# Design review: a nanobody against a Deinococcus DUF1795 protein

The binder covers a surface of this Deinococcus DUF1795 domain-containing protein where a helix lies alongside several strands. Leucines, valines and tyrosines make much of it hydrophobic, while charged side chains sit on the helix and a nearby loop.

Target sequence: MRHPCVLPVLLTAALGAAQAATFTSPRDGLSVTAPPGWLKRDVAGVTVKYAAPTTVQGFRPNINVVVQTLKTPMTLAQYYARSAADLKLLLPGGKILGNAPLTFGGIKGSQTTYQGRQGARTLYYQSAYILRGKKAYLITGTTLKGAGAEAALKKVMTPFVKSFRFTK

Starting nanobody: EVQLVESGGGLVQPGGSLRLSCTTSTSFGFVYATGWYRQAPGKQRELVASIDKYEITDYADSMKGRFTISRDNARNTVFLEMNNLTTEDTAVYYCNARLWGLLGFRASYWGQGTQVTVSS

Modelled complex:
């Protein structure tokens, strides 16, 4: 006589706690929800960084949240124009691939996709940003250039950007 | 463009002190950390000290309590105070600015270097 196994809801609570946690920065007045399975890293000059659990051909995809103080307030158009010049000057092989409107944190912003070289690697970047007063809030995902890696990054970035909240 | 102006190097006796200055200006991106590195003849460039925009510091182990890094945010200037210098501290000292591009990529920029010579 055999009974069907009970289907226990396997909640691997030990696995999910840190990965699903809300990160709050009192200093920067914001919160985000950790991407599932990604690891938080403490990095100088960054509000928060998350690293992917696996690499892509030796590169570890990551997401950075950075808050920058502008000398004067800027419109999104001004920020984008300066960003294009900035990218050309500072990022080897830098090339904008796309730019589109994106609202997050209750503020109309933009998402710019671009590529650039680090050593022999060509990287793909997805940067979502909003401007409030003299502050720029940037969420930038980085992975290896390539259709599969880019699609995987987008899947993580979309809900992560939507999780952004001002706490001040 | 990024500009780094280093000053304060020179010749000093063993046991003496020097203060290096690094002033940064940029029309692009945002400097989030500034560091001092050094390279003695025949050796690899090594970190001396760095300081971020929140004044969190990092020191190479060999610098112990002899060197102090600090910043003046109003002047965009980072200082390295070097005390109890020995001949082993003789090197070219380079300022390095680490910055975020306006779209959130990382970049860095090096100064030309300033010579520190400790000799009796």
């Amino acid at each position: 006589m055999r009974h069907p196994c009970v289907l226990p809801v396997l909640l691997t609570a030990a696995l999910g706690a840190a990965q699903a946690a809300t990160f709050t920065s009192p200093r920067d007045g914001l919160s985000v929800t950790a991407p599932p399975g990604w690891l938080k890293r403490d990095v100088a000059g960054v509000t928060v960084k998350y690293a992917a659990p696996t690499t892509v051909q030796g590169f570890r995809p990551n997401i950075n949240v950075v808050v920058q103080t502008l000398k004067t307030p800027m419109t999104l158009a001004q920020y984008y124009a300066r960003s294009a010049a900035d990218l050309k000057l500072l990022l080897p092989g830098g090339k904008i691939l796309g730019n589109a409107p994106l609202t997050f944190g209750g503020i109309k912003g933009s998402q710019t996709t671009y590529q650039g070289r680090q050593g022999a690697r060509t990287l793909y970047y997805q940067s979502a940003y909003i401007l409030r007063g003299k502050k720029a809030y940037l969420i930038t995902g980085t992975t290896l250039k390539g259709a599969g890696a880019e699609a995987a990054l987008k899947k993580v970035m979309t809900p992560f950007v939507k999780s952004f909240r001002f706490t001040k | 463009e990024v500009q780094l102006v280093e000053s304060g190097g020179g010749l000093v006796q063993p046991g003496g002190s020097l203060r290096l200055s690094c002033t940064t200006s940029t029309s692009f991106g945002f400097v989030y950390a500034t560091g001092w590195y050094r390279q003695a003849p025949g050796k690899q460039r090594e970190l001396v000290a760095s300081i971020d925009k929140y004044e969190i510091t990092d020191y190479a182990d060999s610098m112990k309590g002899r060197f102090t890094i600090s910043r003046d945010n109003a002047r965009n200037t980072v200082f390295l105070e070097m005390n109890n210098l020995t001949t082993e501290d003789t090197a070219v000292y380079y300022c390095n600015a680490r910055l975020w591009g306006l779209l959130g990529f990382r970049a860095s920029y090096w100064g030309q270097g300033t010579q520190v010579t400790v000799s009796s």

Every structure and binding outcome here is a prediction from a modeled interface, not a measurement. Residues are numbered sequentially along each chain, without an antibody scheme, and belong to the binder unless identified as the target's. Each variant is built on and compared with the working design, the best one so far.

## Glutamine in place of Arg106

Arg106, in the third binding loop (CDR3), sits close to another positive charge, target Lys49. With glutamine there, the binder is predicted to track the working design closely, and the substitution is not kept.

Gln106 makes no lasting contact, while Phe28 gains packing against target Leu90 and Tyr54 against target Gly45. Relieving the charge repulsion alone appears to be worth little.

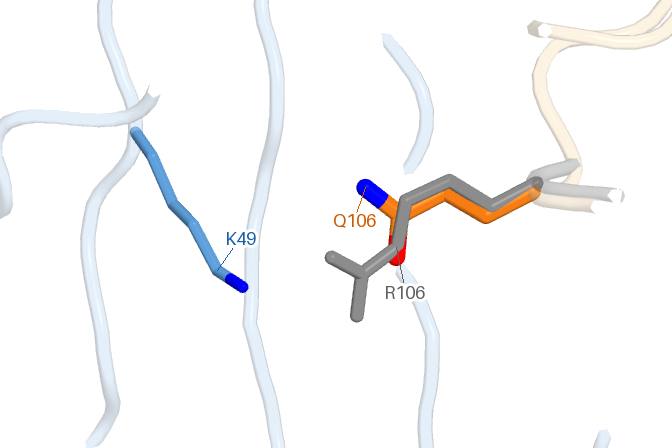
Glutamine in place of Arg106 near target Lys49, with the old side chain gray, the new one orange and target residues blue. Only one of the repeated predictions is pictured each time, with dashes for its possible hydrogen bonds; the description keeps to bonds found in a majority of the models.

## Lysine in place of Phe28 and Phe105, leucine of Phe30, serine of Lys53

In CDR1, Phe28 rests on the target helix and Phe30 on target Gln68, Thr69 and Leu70. Lys53 in CDR2 hydrogen-bonds to the backbone of target Val67, and Phe105 in CDR3 lies among target Asp86, Leu87, Leu90, Leu91, Tyr114 and Tyr125. The predicted affinity with these four substitutions trails the working design's by a wide margin.

No reliable bound arrangement emerges. Burying Lys105 in a largely hydrophobic patch is a plausible cause, but its effect is not isolated.

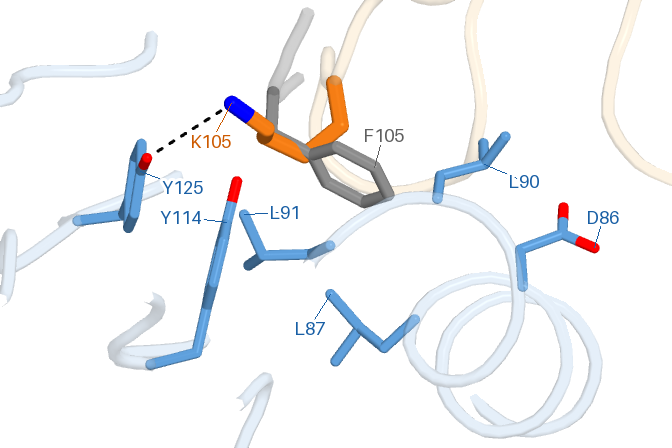
Lysine in place of Phe105, with target Leu87, Leu90, Leu91 and Tyr114.

## Valine in place of Phe30

The Phe30 ring spans target Gln68, Thr69 and Leu70. Relative to the working design, valine seems to disfavor complex formation in the model.

Val30 reaches only target Gln68, and Phe28 trades target Ala85 for Leu90. Valine is probably too short to cover this stretch.

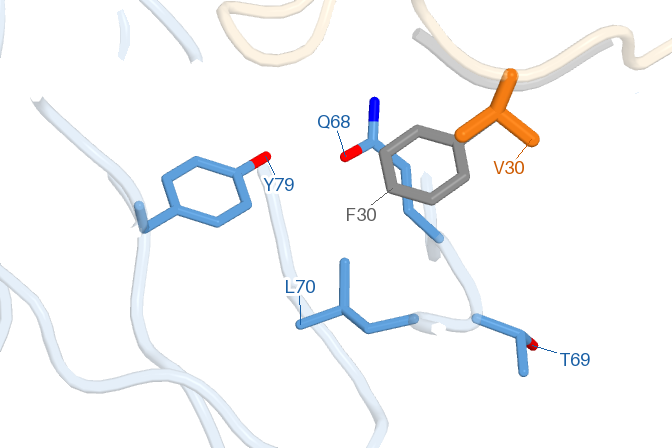
Valine in place of Phe30, beside target Gln68, Thr69, Leu70 and Tyr79.

## Tyrosine in place of Leu103

Leu103 in CDR3 nestles among target Ser83, Thr112, Tyr114 and Tyr129, and its backbone hydrogen-bonds to target Tyr114, Ser127 and Thr140. The computed verdict on tyrosine is a large loss.

The binder can no longer be placed with confidence. This pocket between helix and strands may not accommodate a long ring with a polar tip.

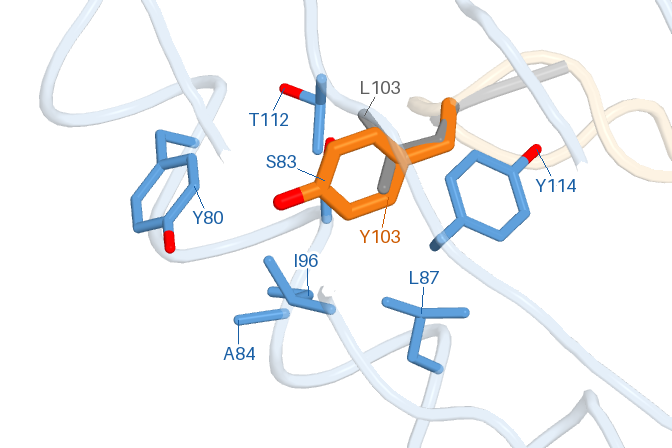
Tyrosine in place of Leu103, among target Ser83, Leu87, Thr112 and Tyr114.

## Leucine in place of Phe28 and Asp52, lysine of Phe105

Phe28 touches target Ala85, Asp86 and Leu89, Asp52 grazes target Ala44 and Gly45, and Phe105 occupies the leucine-rich patch. As long as these substitutions are included, the binder is expected to bind far more weakly than the working design.

The modeled complex is too uncertain to interpret. Lys105 is again a suspect, though again it arrives with other changes.

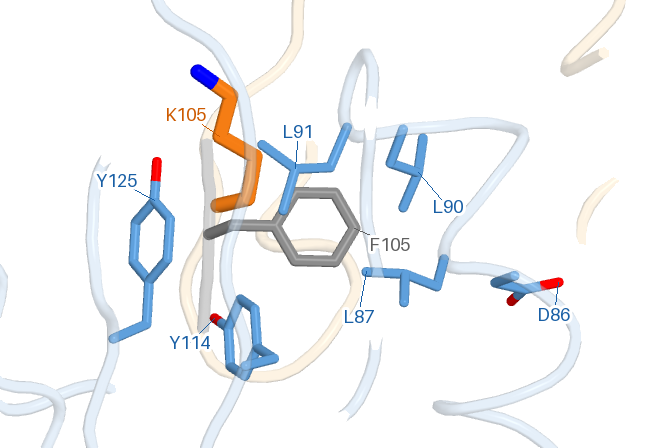
Lysine in place of Phe105, with target Asp86, Leu87, Leu90, Leu91, Tyr114 and Tyr125.

## Leucine in place of Phe30, phenylalanine of Tyr32, proline of Gly104

Phe30 covers target Gln68 through Leu70, Tyr32 meets target Ala44 and Gly45, and Gly104 brushes target Tyr114, Leu138 and Thr140. The computed affinity of this combination falls far below the working design's.

There is no dependable pose to explain it. Proline could distort CDR3 between two residues whose backbones bond to the target, and losing the Phe30 ring may add to the cost.

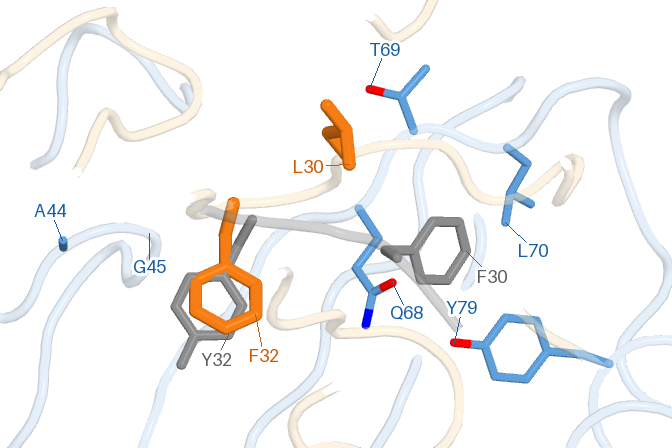
Leucine in place of Phe30 and phenylalanine in place of Tyr32, overlaid on the earlier pose near target Ala44, Gly45 and Gln68 through Leu70.

## Isoleucine in place of Leu103

Isoleucine keeps the size of Leu103 but moves its branch point within the pocket lined by target Ser83, Thr112, Tyr114 and Tyr129. Relative to the working design, it is predicted to disfavor complex formation.

Ile103 loses the packing against target Thr112 and the backbone bond to target Thr140, and CDR1 loosens its contact with the helix. Shape seems to matter here as well as hydrophobicity.

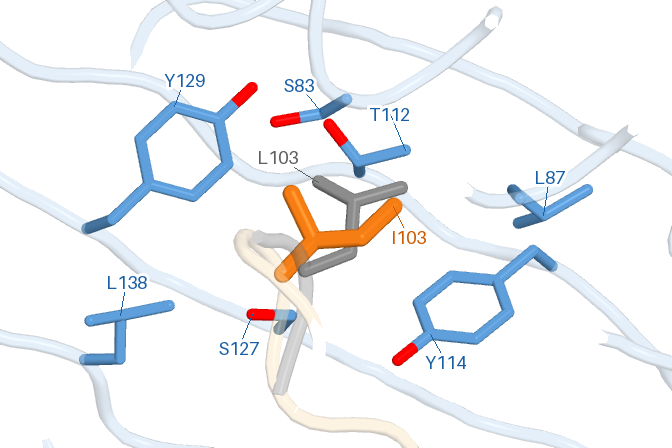
Isoleucine in place of Leu103, with target Ser83, Thr112, Tyr114 and Tyr129.

## Proline in place of Thr26 and Phe28, asparagine of Gly29, tyrosine of Gly104

Thr26 skims target Lys71, Phe28 lies on the helix, the Gly29 backbone bonds to target Asp86, and Gly104 lightly touches the strands. The predicted verdict on this set is a loss.

The binder's placement is uncertain, so contacts offer no explanation. Stiffening CDR1 or crowding position 104 could each contribute.

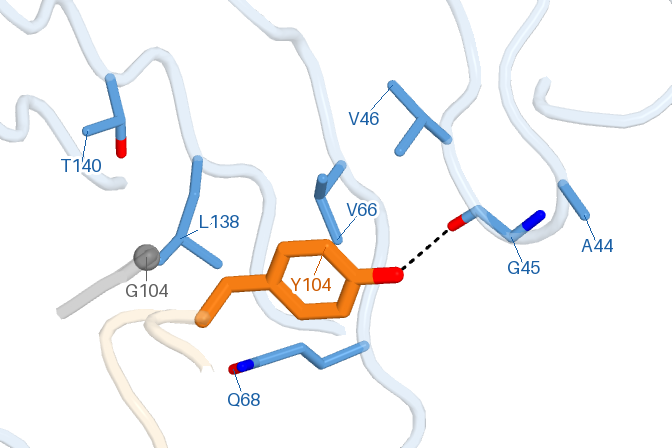
Tyrosine in place of Gly104, near target Val46, Val66, Gln68, Leu138 and Thr140.

## Histidine in place of Gly29

Gly29 meets target Asp86 through a backbone hydrogen bond. Histidine, by prediction, may render the binder less potent at binding than the working design.

His29 finds no steady partner, and neighboring Phe28 leaves the helix. Glycine probably permits a loop shape that a bulky residue disturbs.

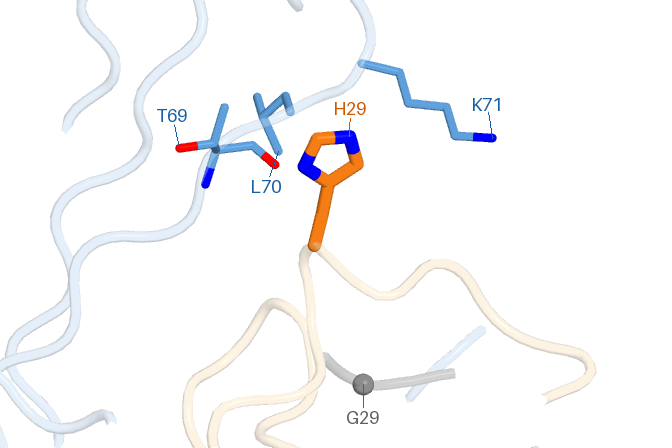
Histidine in place of Gly29, with the old binder overlaid on the new pose near target Thr69, Leu70 and Lys71.

## Glycine in place of Phe28

Phe28 lies against target Ala85, Asp86 and Leu89. With glycine there, the binder is predicted to outbind the working design, and this variant replaces it.

Gly28 only grazes target Asp86, Leu89 and Leu90, so the contacts do not explain the gain. Extra backbone freedom may help CDR1 settle.

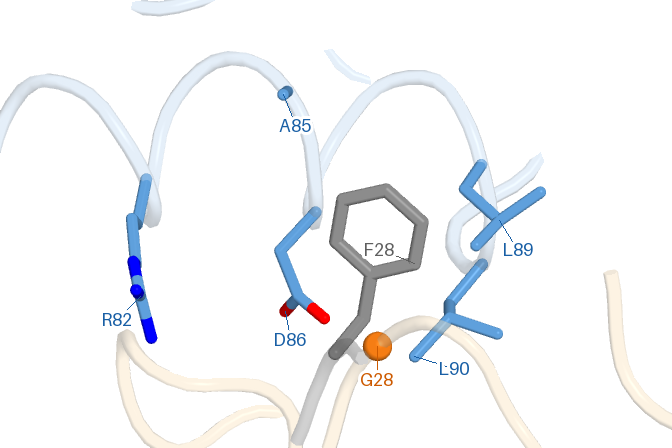
Glycine in place of Phe28, beside target Ala85, Asp86, Leu89 and Leu90.

## Threonine in place of Trp100, tyrosine of Leu102, phenylalanine of Arg106, aspartate of Ser108

In CDR3, Trp100 covers target Val46, Asn64 and Val66, and Leu102 rests on target Tyr79, Arg82, Ser83 and Asp86. Arg106 is near target Lys49, and Ser108 has no stable contact. The modeled affinity conferred by these substitutions far exceeds the working design's, and all four are carried forward.

Thr100 keeps target Val66 and hydrogen-bonds to target Gln68, while Phe106 takes over target Val46 and Asn64. Tyr102 retains the helix contacts and adds a hydrogen bond to target Arg82; Asp108 stays unengaged. The gain plausibly comes from adding polar bonds while preserving hydrophobic cover, but no single substitution can be credited.

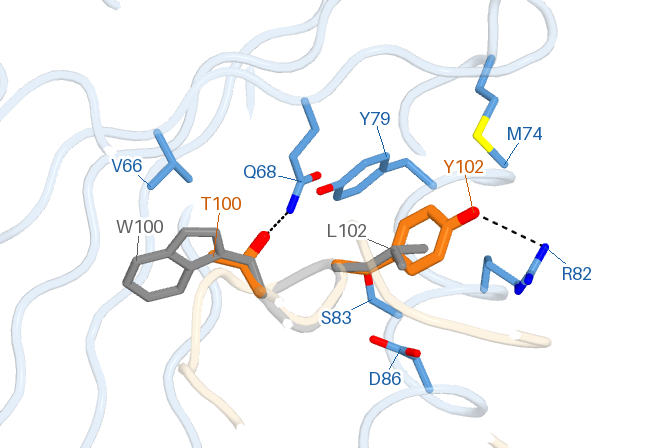
Tyrosine in place of Leu102 and threonine in place of Trp100, with target Val66, Gln68, Tyr79 and Arg82.

## Arginine in place of Tyr54

Tyr54 in CDR2 lies against target Arg27, Asp28 and Gly45 and hydrogen-bonds to that aspartate. Relative to the working design, arginine seems to strongly disfavor the modeled complex.

Arg54 keeps only its contact with target Arg27, bringing two positive charges together. Repulsion and the lost hydrogen bond are the likely costs.

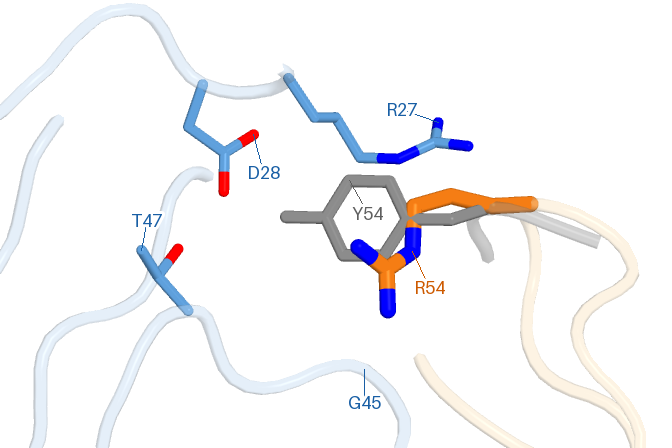
Arginine in place of Tyr54, near target Arg27, Asp28, Gly45 and Thr47.

## Aspartate in place of Ile56, tyrosine of Phe105, leucine of Ala107

Ile56 in CDR2 just reaches target Arg27, Phe105 sits among the helix leucines and target Tyr114 and Tyr125, and Ala107 has no regular partner. Together, the substitutions are predicted to make the binder more potent at binding, and they join the working design.

Asp56 forms a salt bridge with target Arg27. Tyr105 keeps target Leu87, Leu91 and Tyr114 but gives up target Tyr125 and Leu90, the latter now covered by Leu107. The charge pairing and redistributed packing may both help.

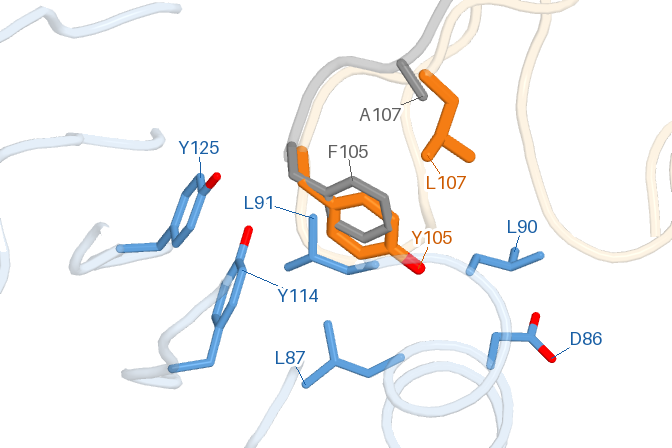
Tyrosine in place of Phe105 and leucine in place of Ala107, with target Leu87, Leu90, Leu91 and Tyr114.

## Histidine in place of Phe30, phenylalanine of Tyr54 and Tyr105

Phe30 spans target Gln68 through Leu70, Tyr54 bonds to target Asp28, and Tyr105 contacts target Leu87, Leu91 and Tyr114. As long as all three substitutions are present, the binder is expected to greatly underperform the working design.

His30 hydrogen-bonds to target Gln68 but reaches no further, and Phe54 retains only target Arg27. Phe105 regains its wider packing but lacks the backbone bond to target Tyr114. Since earlier working designs carry Phe105, positions 30 and 54 are the likelier causes.

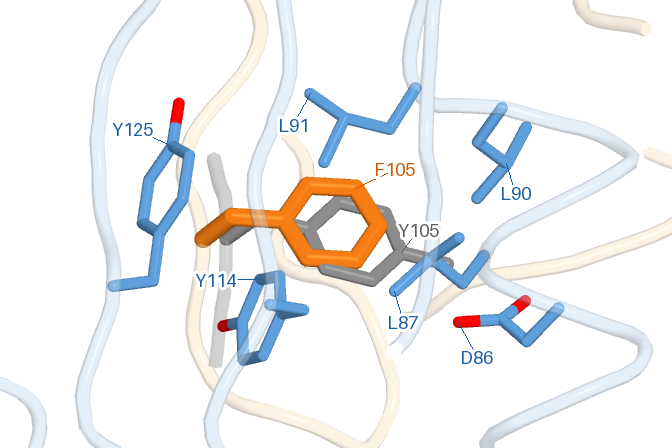
Phenylalanine in place of Tyr105, among target Leu87, Leu90, Leu91, Tyr114 and Tyr125.

## Phenylalanine in place of Tyr32 and Leu103, arginine of Gly101

Tyr32 touches target Gly45 and Val46, the Gly101 backbone bonds to target Gln68, and Leu103 fills its pocket. The predicted affinity of this variant trails the working design's.

Phe32 adds target Val66, Arg101 forms a salt bridge with target Asp86, and Phe103 reaches target Tyr80, Ala84, Leu87 and Ile96. However, the backbone bonds from position 103 to target Thr140 and from Tyr105 to target Tyr114 disappear. The added bulk may shift CDR3 enough to outweigh the new contacts.

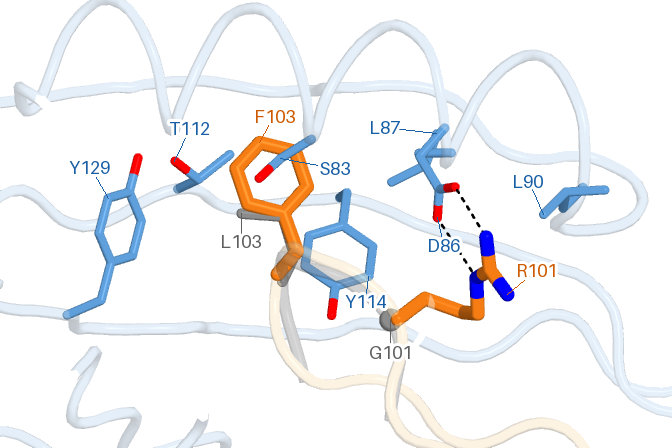
Phenylalanine in place of Leu103 and arginine in place of Gly101, with target Asp86, Leu87, Tyr114 and Tyr129.

## Tyrosine in place of Gly28, aspartate of Gly101, serine of Leu103

Gly28 skims the helix, Gly101 bonds to target Gln68, and Leu103 sits against target Ser83, Thr112, Tyr114 and Tyr129. Relative to the working design, these substitutions are computed to disfavor binding sharply.

No trustworthy pose results. Serine would leave the pocket underfilled and Asp101 could repel target Asp86, but neither effect is tested alone.

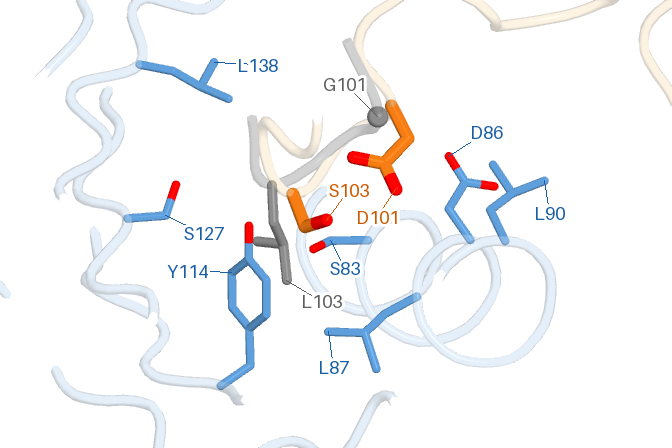
Serine in place of Leu103 and aspartate in place of Gly101, near target Ser83, Asp86, Leu87 and Tyr114.

## The resulting design and what the target wants

The best design is the variant that introduces Asp56, Tyr105 and Leu107, and it also carries Gly28, Thr100, Tyr102, Phe106 and Asp108. Its interface is modeled confidently, and it is predicted to bind far better than the starting nanobody.

Final sequence: EVQLVESGGGLVQPGGSLRLSCTTSTSGGFVYATGWYRQAPGKQRELVASIDKYEDTDYADSMKGRFTISRDNARNTVFLEMNNLTTEDTAVYYCNARLTGYLGYFLDYWGQGTQVTVSS

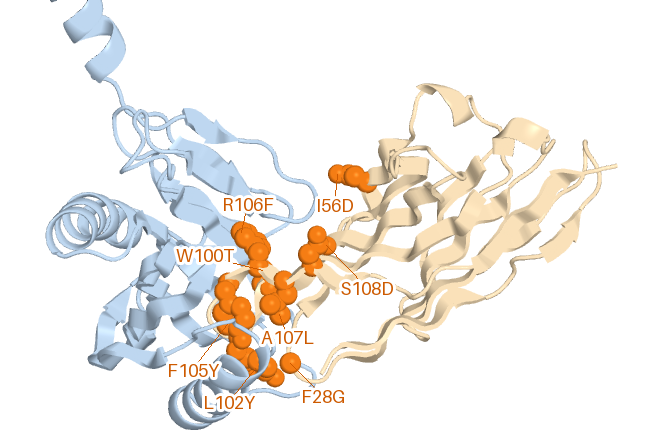
The final complex, with the target pale blue, the binder pale orange and side chains that differ from the start as orange spheres.

The predictions favor a CDR3 seated between the target's helix and strands, with leucine at 103 and its backbone hydrogen bonds intact. Around it, they favor aromatic rings at 102 and 105 against the helix, Leu107 on target Leu90, and Thr100 bonding to target Gln68 while Phe106 covers target Val46. These surrounding preferences come from grouped substitutions, so each is less certain individually.

In CDR1, the models prefer glycines at 28 and 29 and phenylalanine at 30. In CDR2, they prefer tyrosine at 54 to bond with target Asp28, and probably an acidic residue at 56 to pair with target Arg27.

They argue against a positive charge at 54, smaller side chains at 30, a different size or branching at 103 and, more tentatively, lysine at 105 or replacing Gly104. Extra contacts do not appear to pay when they cost CDR3 its backbone hydrogen bonds.